# Redesigning a minibinder for a DUF2666 protein

An aspartate on one helix of the target, a DUF2666 domain-containing protein from the TACK group, lies against helix 1 of a 65-residue minibinder. Helix 2 covers neighboring target leucines bordered by charged side chains. The complexes described here are computer models, and every binding outcome is predicted from them, not measured.

Target sequence: MIESIGDETVLFCLGFKIKEEYSAAYVQNVLEGFGDIVVQALDKHFIADTEHARLILLQAFEAFKRGLYVAKKSRVDILLKFLCTKKIETALKDAFPADNVKEFVLAGFGSREKVVEMVKFLESLGAFDEKILEPSREKLEFLIRYHGLSEDEVKNYGVGKILCDKSAAVFSKYYKLKSSASTL

Starting binder: MTEAEKFKAWLEERMEIHKKELRAFLRKNYGGMTDEQIEEWVDLMFSLQKSVLKLYKKLWDKDNQ

Structure prediction before any mutation:
Amino acid sequence: MIESIGDETVLFCLGFKIKEEYSAAYVQNVLEGFGDIVVQALDKHFIADTEHARLILLQAFEAFKRGLYVAKKSRVDILLKFLCTKKIETALKDAFPADNVKEFVLAGFGSREKVVEMVKFLESLGAFDEKILEPSREKLEFLIRYHGLSEDEVKNYGVGKILCDKSAAVFSKYYKLKSSASTL
Amino acid sequence: MTEAEKFKAWLEERMEIHKKELRAFLRKNYGGMTDEQIEEWVDLMFSLQKSVLKLYKKLWDKDNQ
Repeated sequence: MIESIGDETVLFCLGFKIKEEYSAAYVQNVLEGFGDIVVQALDKHFIADTEHARLILLQAFEAFKRGLYVAKKSRVDILLKFLCTKKIETALKDAFPADNVKEFVLAGFGSREKVVEMVKFLESLGAFDEKILEPSREKLEFLIRYHGLSEDEVKNYGVGKILCDKSAAVFSKYYKLKSSASTL
Repeated sequence: MTEAEKFKAWLEERMEIHKKELRAFLRKNYGGMTDEQIEEWVDLMFSLQKSVLKLYKKLWDKDNQ
């Protein structure tokens, strides 16, 4: 959904159904012009539940504040964290919605003012639908296979919690520590 | 404990496991590091997750007041 995380900053994770004449690529390109907002379109199947999305977006926001994102575009770090991978090309291939996919997620963070402007603009291109974000057996089974999750972990903790932990672990080792830079 | 408090506590336990794994990795692959240098890197690497968990708790406390 849309949640305040500071004085002027909100997180958002929105299910969106775009009109047939538009695509996720079109929306993504237009939204890059908004300023003071980081927004990434992604396939709905990579989000297990609301708590998963909230935690991943907090991780992405904290990384953004520290300048600790991998990709040239900070928005792509959102994909990397949802997919628990450092491989940019893989994340884009697997999770960016294809042109014929008309239901997808818009996730990110930005100033309250700019997020309100974004929402109003998006209403001209389609409709928001919270059902797109609903947990489902299909999504959970996909995530279990995609990440190779063990049956025991899933039963004990659930997919969403496991993925929040996995992302934290992957990116704790990623910051391209300056071990080579510190030897320089 | 609330569900958020349980989840936060679980993630804190997971973070300590990951710190232990990172210490072992650094010792094996960067044999010139002192124990002090290793702890500085571990603290740096997990400072982000510590901030995430603080923000997560704030969001939960605000929503469930």

That target aspartate is D165. Each round makes replacements in the working design, the best binder so far, and is judged against it.

## F7D and F46L

Q: Tighter or looser predicted binding after F7D and F46L?

A: Far looser, with no reliable pose. Binder F7 normally rests on target L55, K161 and C164, and F46 on target S172. Aspartate probably suits the first patch poorly, though either replacement could contribute.

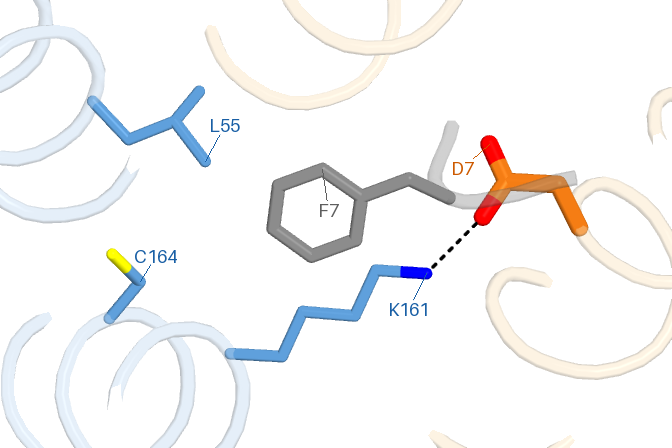
F7D near target L55, K161 and C164, with the old side chain gray, the new orange and the target's blue. These views use one predicted model apiece and draw its polar contacts as dashes; the text counts only contacts that most of the models share.

## S47D and K62R

Q: Any computed binding penalty from S47D and K62R?

A: None; it's a bonus, and both are kept. The old side chains only graze the target, whereas D47 forms a salt bridge with target R66 and R62 hydrogen-bonds to the target's S4 backbone. These links may outweigh some packing lost by binder L55 and L59.

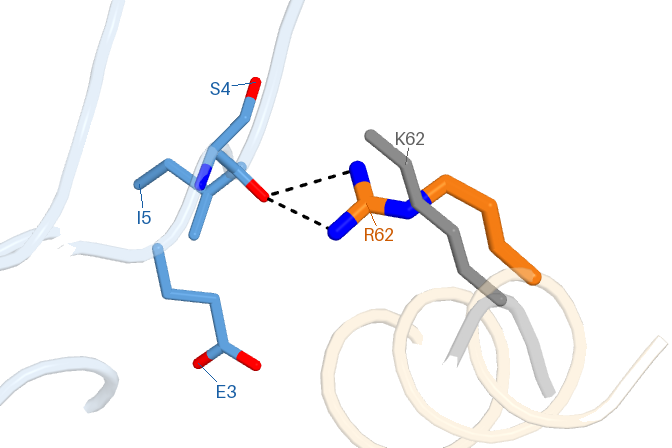
K62R beside target E3, S4 and I5.

## W10H and R62Q

Q: Do W10H and R62Q strengthen the binder's modeled hold?

A: No, it gets much weaker, and placement becomes uncertain. Histidine may be too small to match W10's packing against target Y157, K161 and D165, while R62Q risks the backbone hydrogen bond.

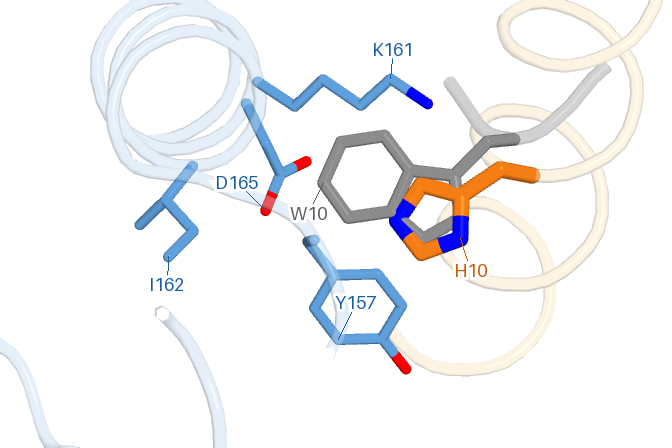
W10H overlaid on the earlier pose, with target Y157, K161 and D165.

## Q49P and V52I

Q: Tighter or looser after Q49P and V52I?

A: Predicted binding is far looser, without a convincing complex. Binder Q49 ordinarily touches target A168, and V52 fits against target L58, Q59 and E62. Proline may disrupt helix 2, and isoleucine may crowd that fit.

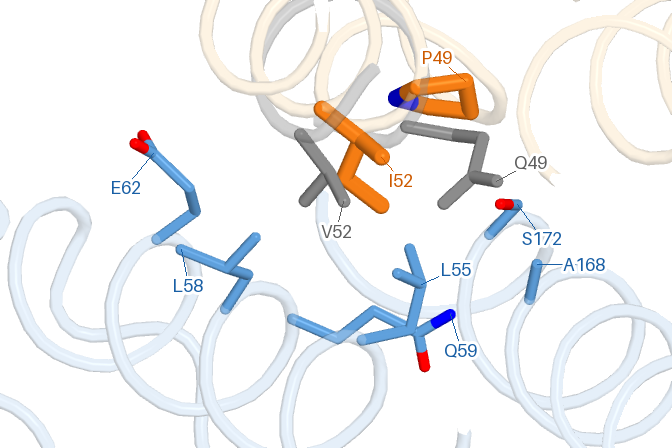
Q49P and V52I overlaid on the earlier pose, with target L58, Q59, E62 and A168.

## F7Q and R14Y

Q: Any predicted binding penalty from F7Q and R14Y?

A: Yes, a large one, and no dependable arrangement emerges. Removing both F7's nonpolar ring and the charge that pairs R14 with target D165 plausibly unseats helix 1.

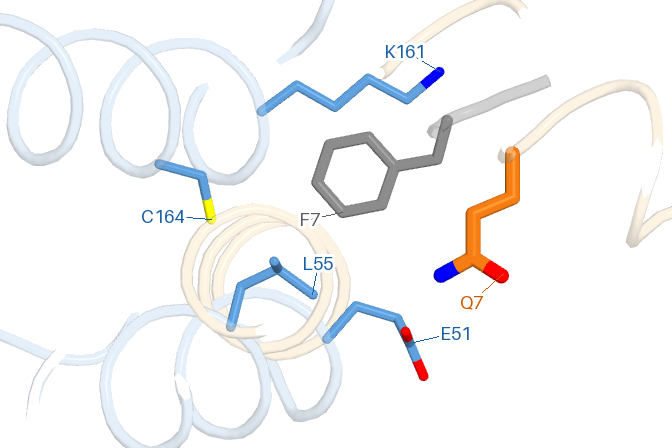
F7Q overlaid on the earlier pose, with target L55, K161 and C164.

## L11K and F46G

Q: Do L11K and F46G strengthen the expected grip?

A: No, it weakens sharply. Binder L11 lies against target D165 and F46 against target S172, but the new contacts are unclear. Glycine may destabilize helix 2, so this says little about positive charge at position 11.

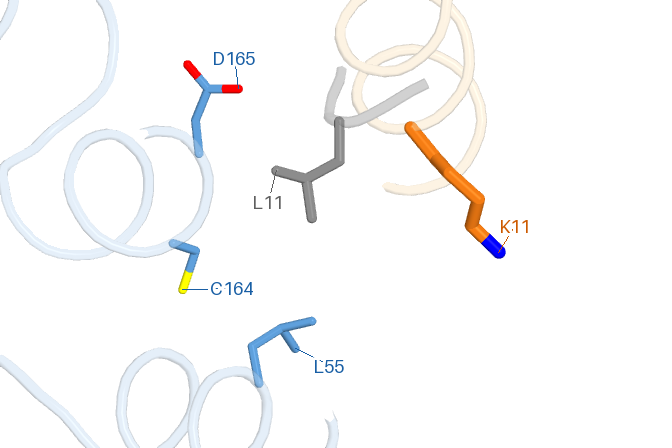
L11K overlaid on the earlier pose, with target L55, C164 and D165.

## R14V and L48T

Q: Tighter or looser modeled binding after R14V and L48T?

A: Much looser, with no trustworthy pose. Valine cannot keep R14's salt bridge, and small, polar threonine probably underfills L48's niche among target E62, A63, R66 and Y175.

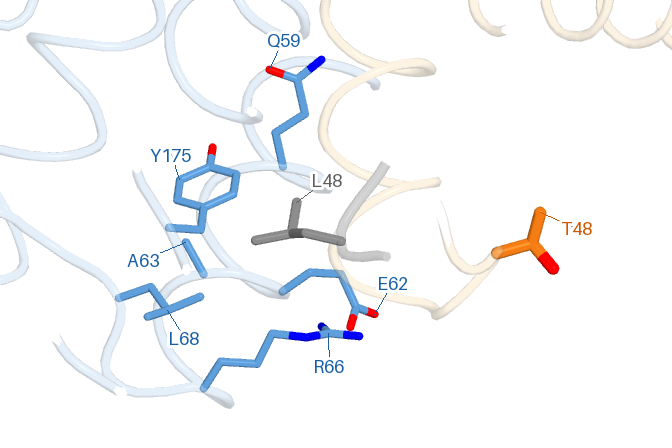
L48T overlaid on the earlier pose, with target E62, A63, R66 and Y175.

## L11M and G31P

Q: Any expected binding penalty from L11M and G31P?

A: None, and no bonus either, so the working design stands. Methionine touches target D165 as leucine does, and binder loop position 31 makes no lasting target contact either way.

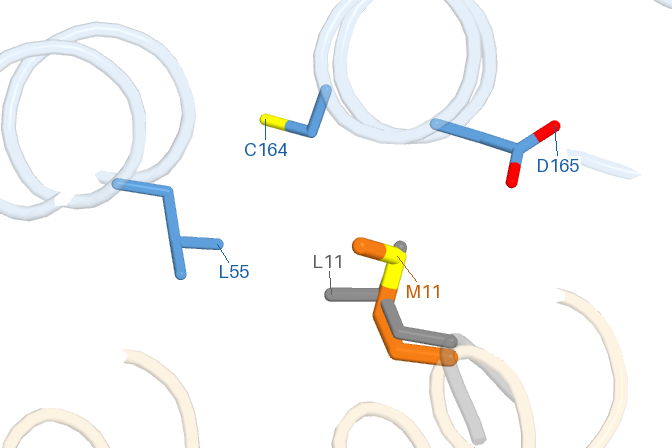
L11M near target L55, C164 and D165.

## F7W and R14I

Q: Do F7W and R14I strengthen predicted binding?

A: No, it gets far weaker. W7 keeps phenylalanine's partners and adds target E51 and G160. I14 still touches target D165, but without a salt bridge. That loss is a plausible cause, although tryptophan's bulk could also matter.

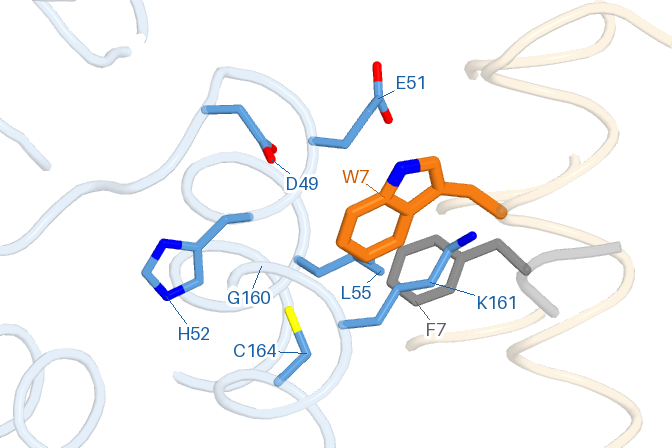
F7W among target E51, L55, G160, K161 and C164.

## L44K and Y56N

Q: Tighter or looser computed binding after L44K and Y56N?

A: Far looser, leaving the binder's position unresolved. Binder Y56 hydrogen-bonds to target E51 and covers target R54, L55 and L58, a span asparagine is unlikely to match. L44 leans on target K176, which could repel lysine.

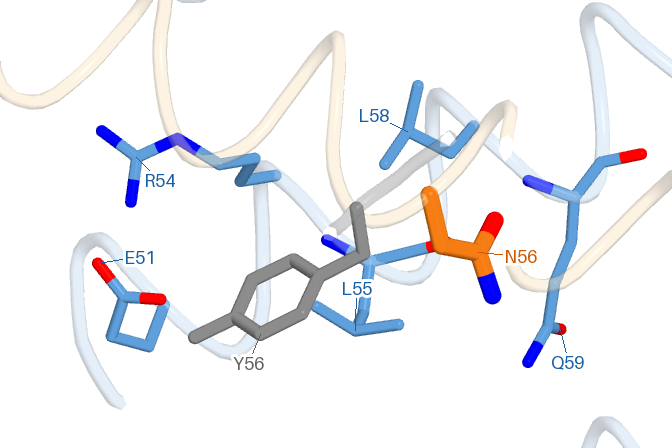
Y56N overlaid on the earlier pose, with target E51, R54, L55 and L58.

## L11R and F46E

Q: Any modeled binding penalty from L11R and F46E?

A: None; it's a gain, and both join the working design. R11 turns simple packing against target D165 into a salt bridge, while E46 gives up phenylalanine's contact with target S172. Binder L22 and W41 now engage S172, and binder F25 reaches target K173. The charge pair is a likely contributor, but neither replacement is tested alone.

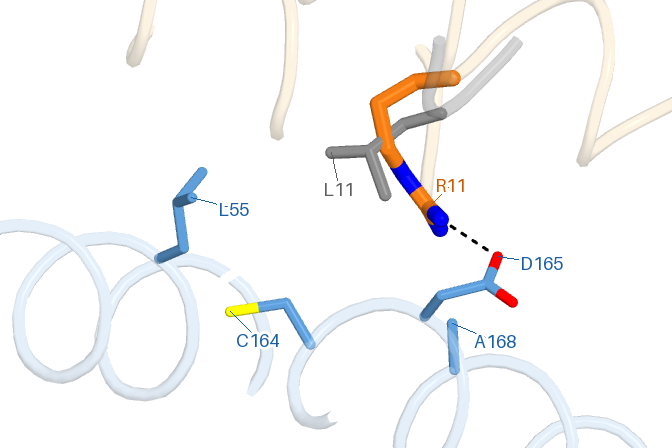
L11R near target C164, D165 and A168.

## E40K and L55F

Q: Do E40K and L55F strengthen the computed hold?

A: No, it stays roughly where it was, and neither is kept. K40 loses glutamate's salt bridge to target K176. F55 retains leucine's contact with target L58 but not F61. The contacts don't explain why these losses cost so little.

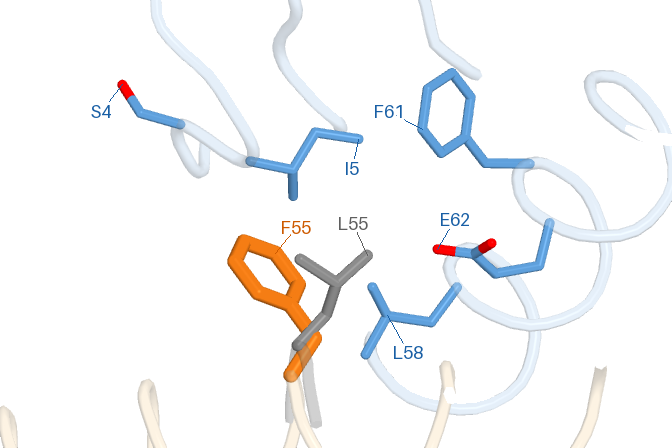
L55F beside target L58, F61 and E62.

## R14Q and Y56M

Q: Tighter or looser after R14Q and Y56M?

A: Much looser is the prediction, with no credible docking. Glutamine lacks the charge that pairs with target D165, and methionine lacks the hydroxyl that bonds to target E51. Either loss could be responsible.

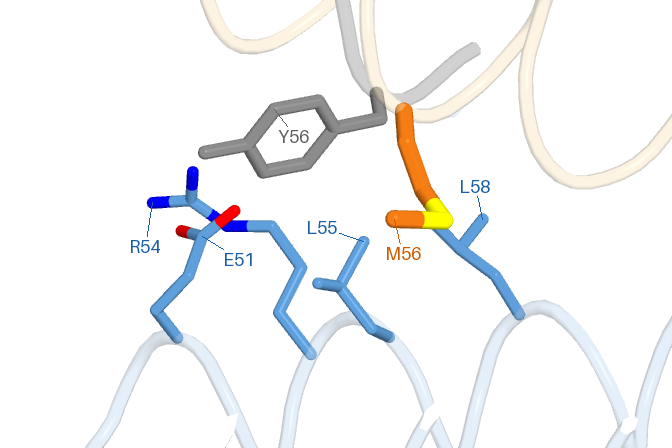
Y56M near target E51, R54, L55 and L58.

## A4F and G31P

Q: Any predicted binding penalty from A4F and G31P?

A: None; it's a bonus, and both carry forward. Neither position steadily touches the target, before or after. Binder L55 regains contact with target E62, while binder D63 nears the like-charged target E51, so the contacts offer no clear explanation.

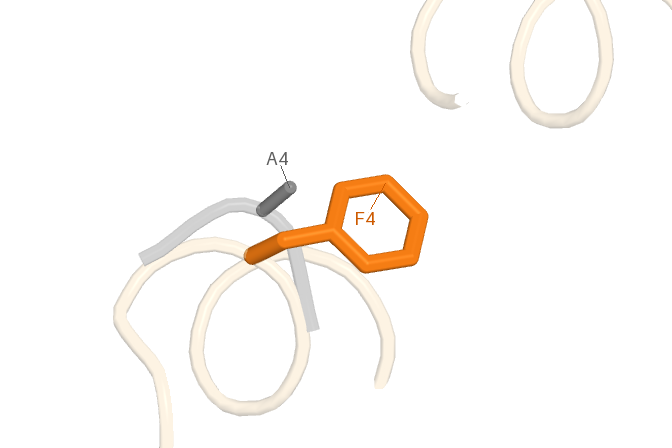
A4F, with no target residue close enough to draw.

## L48R and S51I

Q: Do L48R and S51I strengthen the modeled grip?

A: No, it becomes far weaker. R48 forms a salt bridge with target E62 and touches target L68 and Y175, but abandons leucine's contacts with target A63 and R66. I51 still touches E62 but loses serine's hydrogen bond to R66. A new charge pair apparently cannot make up for the disturbed fit.

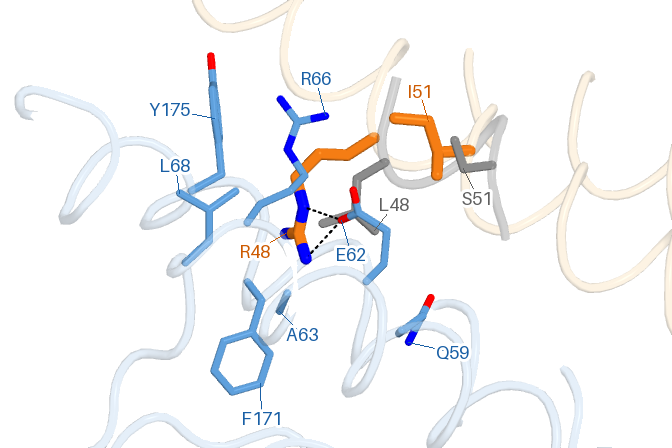
L48R and S51I among target E62, A63, R66, L68 and Y175.

## What the target wants

The best design carries A4F, L11R, G31P, F46E, S47D and K62R, and is predicted to bind far better than the start.

Final binder: MTEFEKFKAWREERMEIHKKELRAFLRKNYPGMTDEQIEEWVDLMEDLQKSVLKLYKKLWDRDNQ

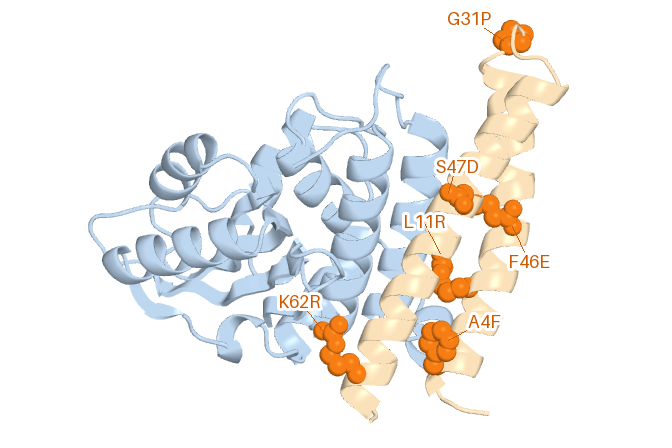
The final complex, with the target pale blue, the binder pale orange and changed side chains as orange spheres.

On binder helix 1, the predictions favor surrounding target D165 with arginines at 11 and 14 and a hydrogen-bonding H18, beside aromatic F7 and W10. On helix 2, they favor nonpolar L48 and V52 for packing, D47 and S51 as polar partners for target R66, and Y56 to cover the target's leucines while bonding to its E51.

Because replacements come in pairs, these individual preferences remain inferences. The predictions argue against neutralizing binder R14, placing polar side chains at 7 or 48, shrinking W10 or Y56, and putting proline or glycine into helix 2.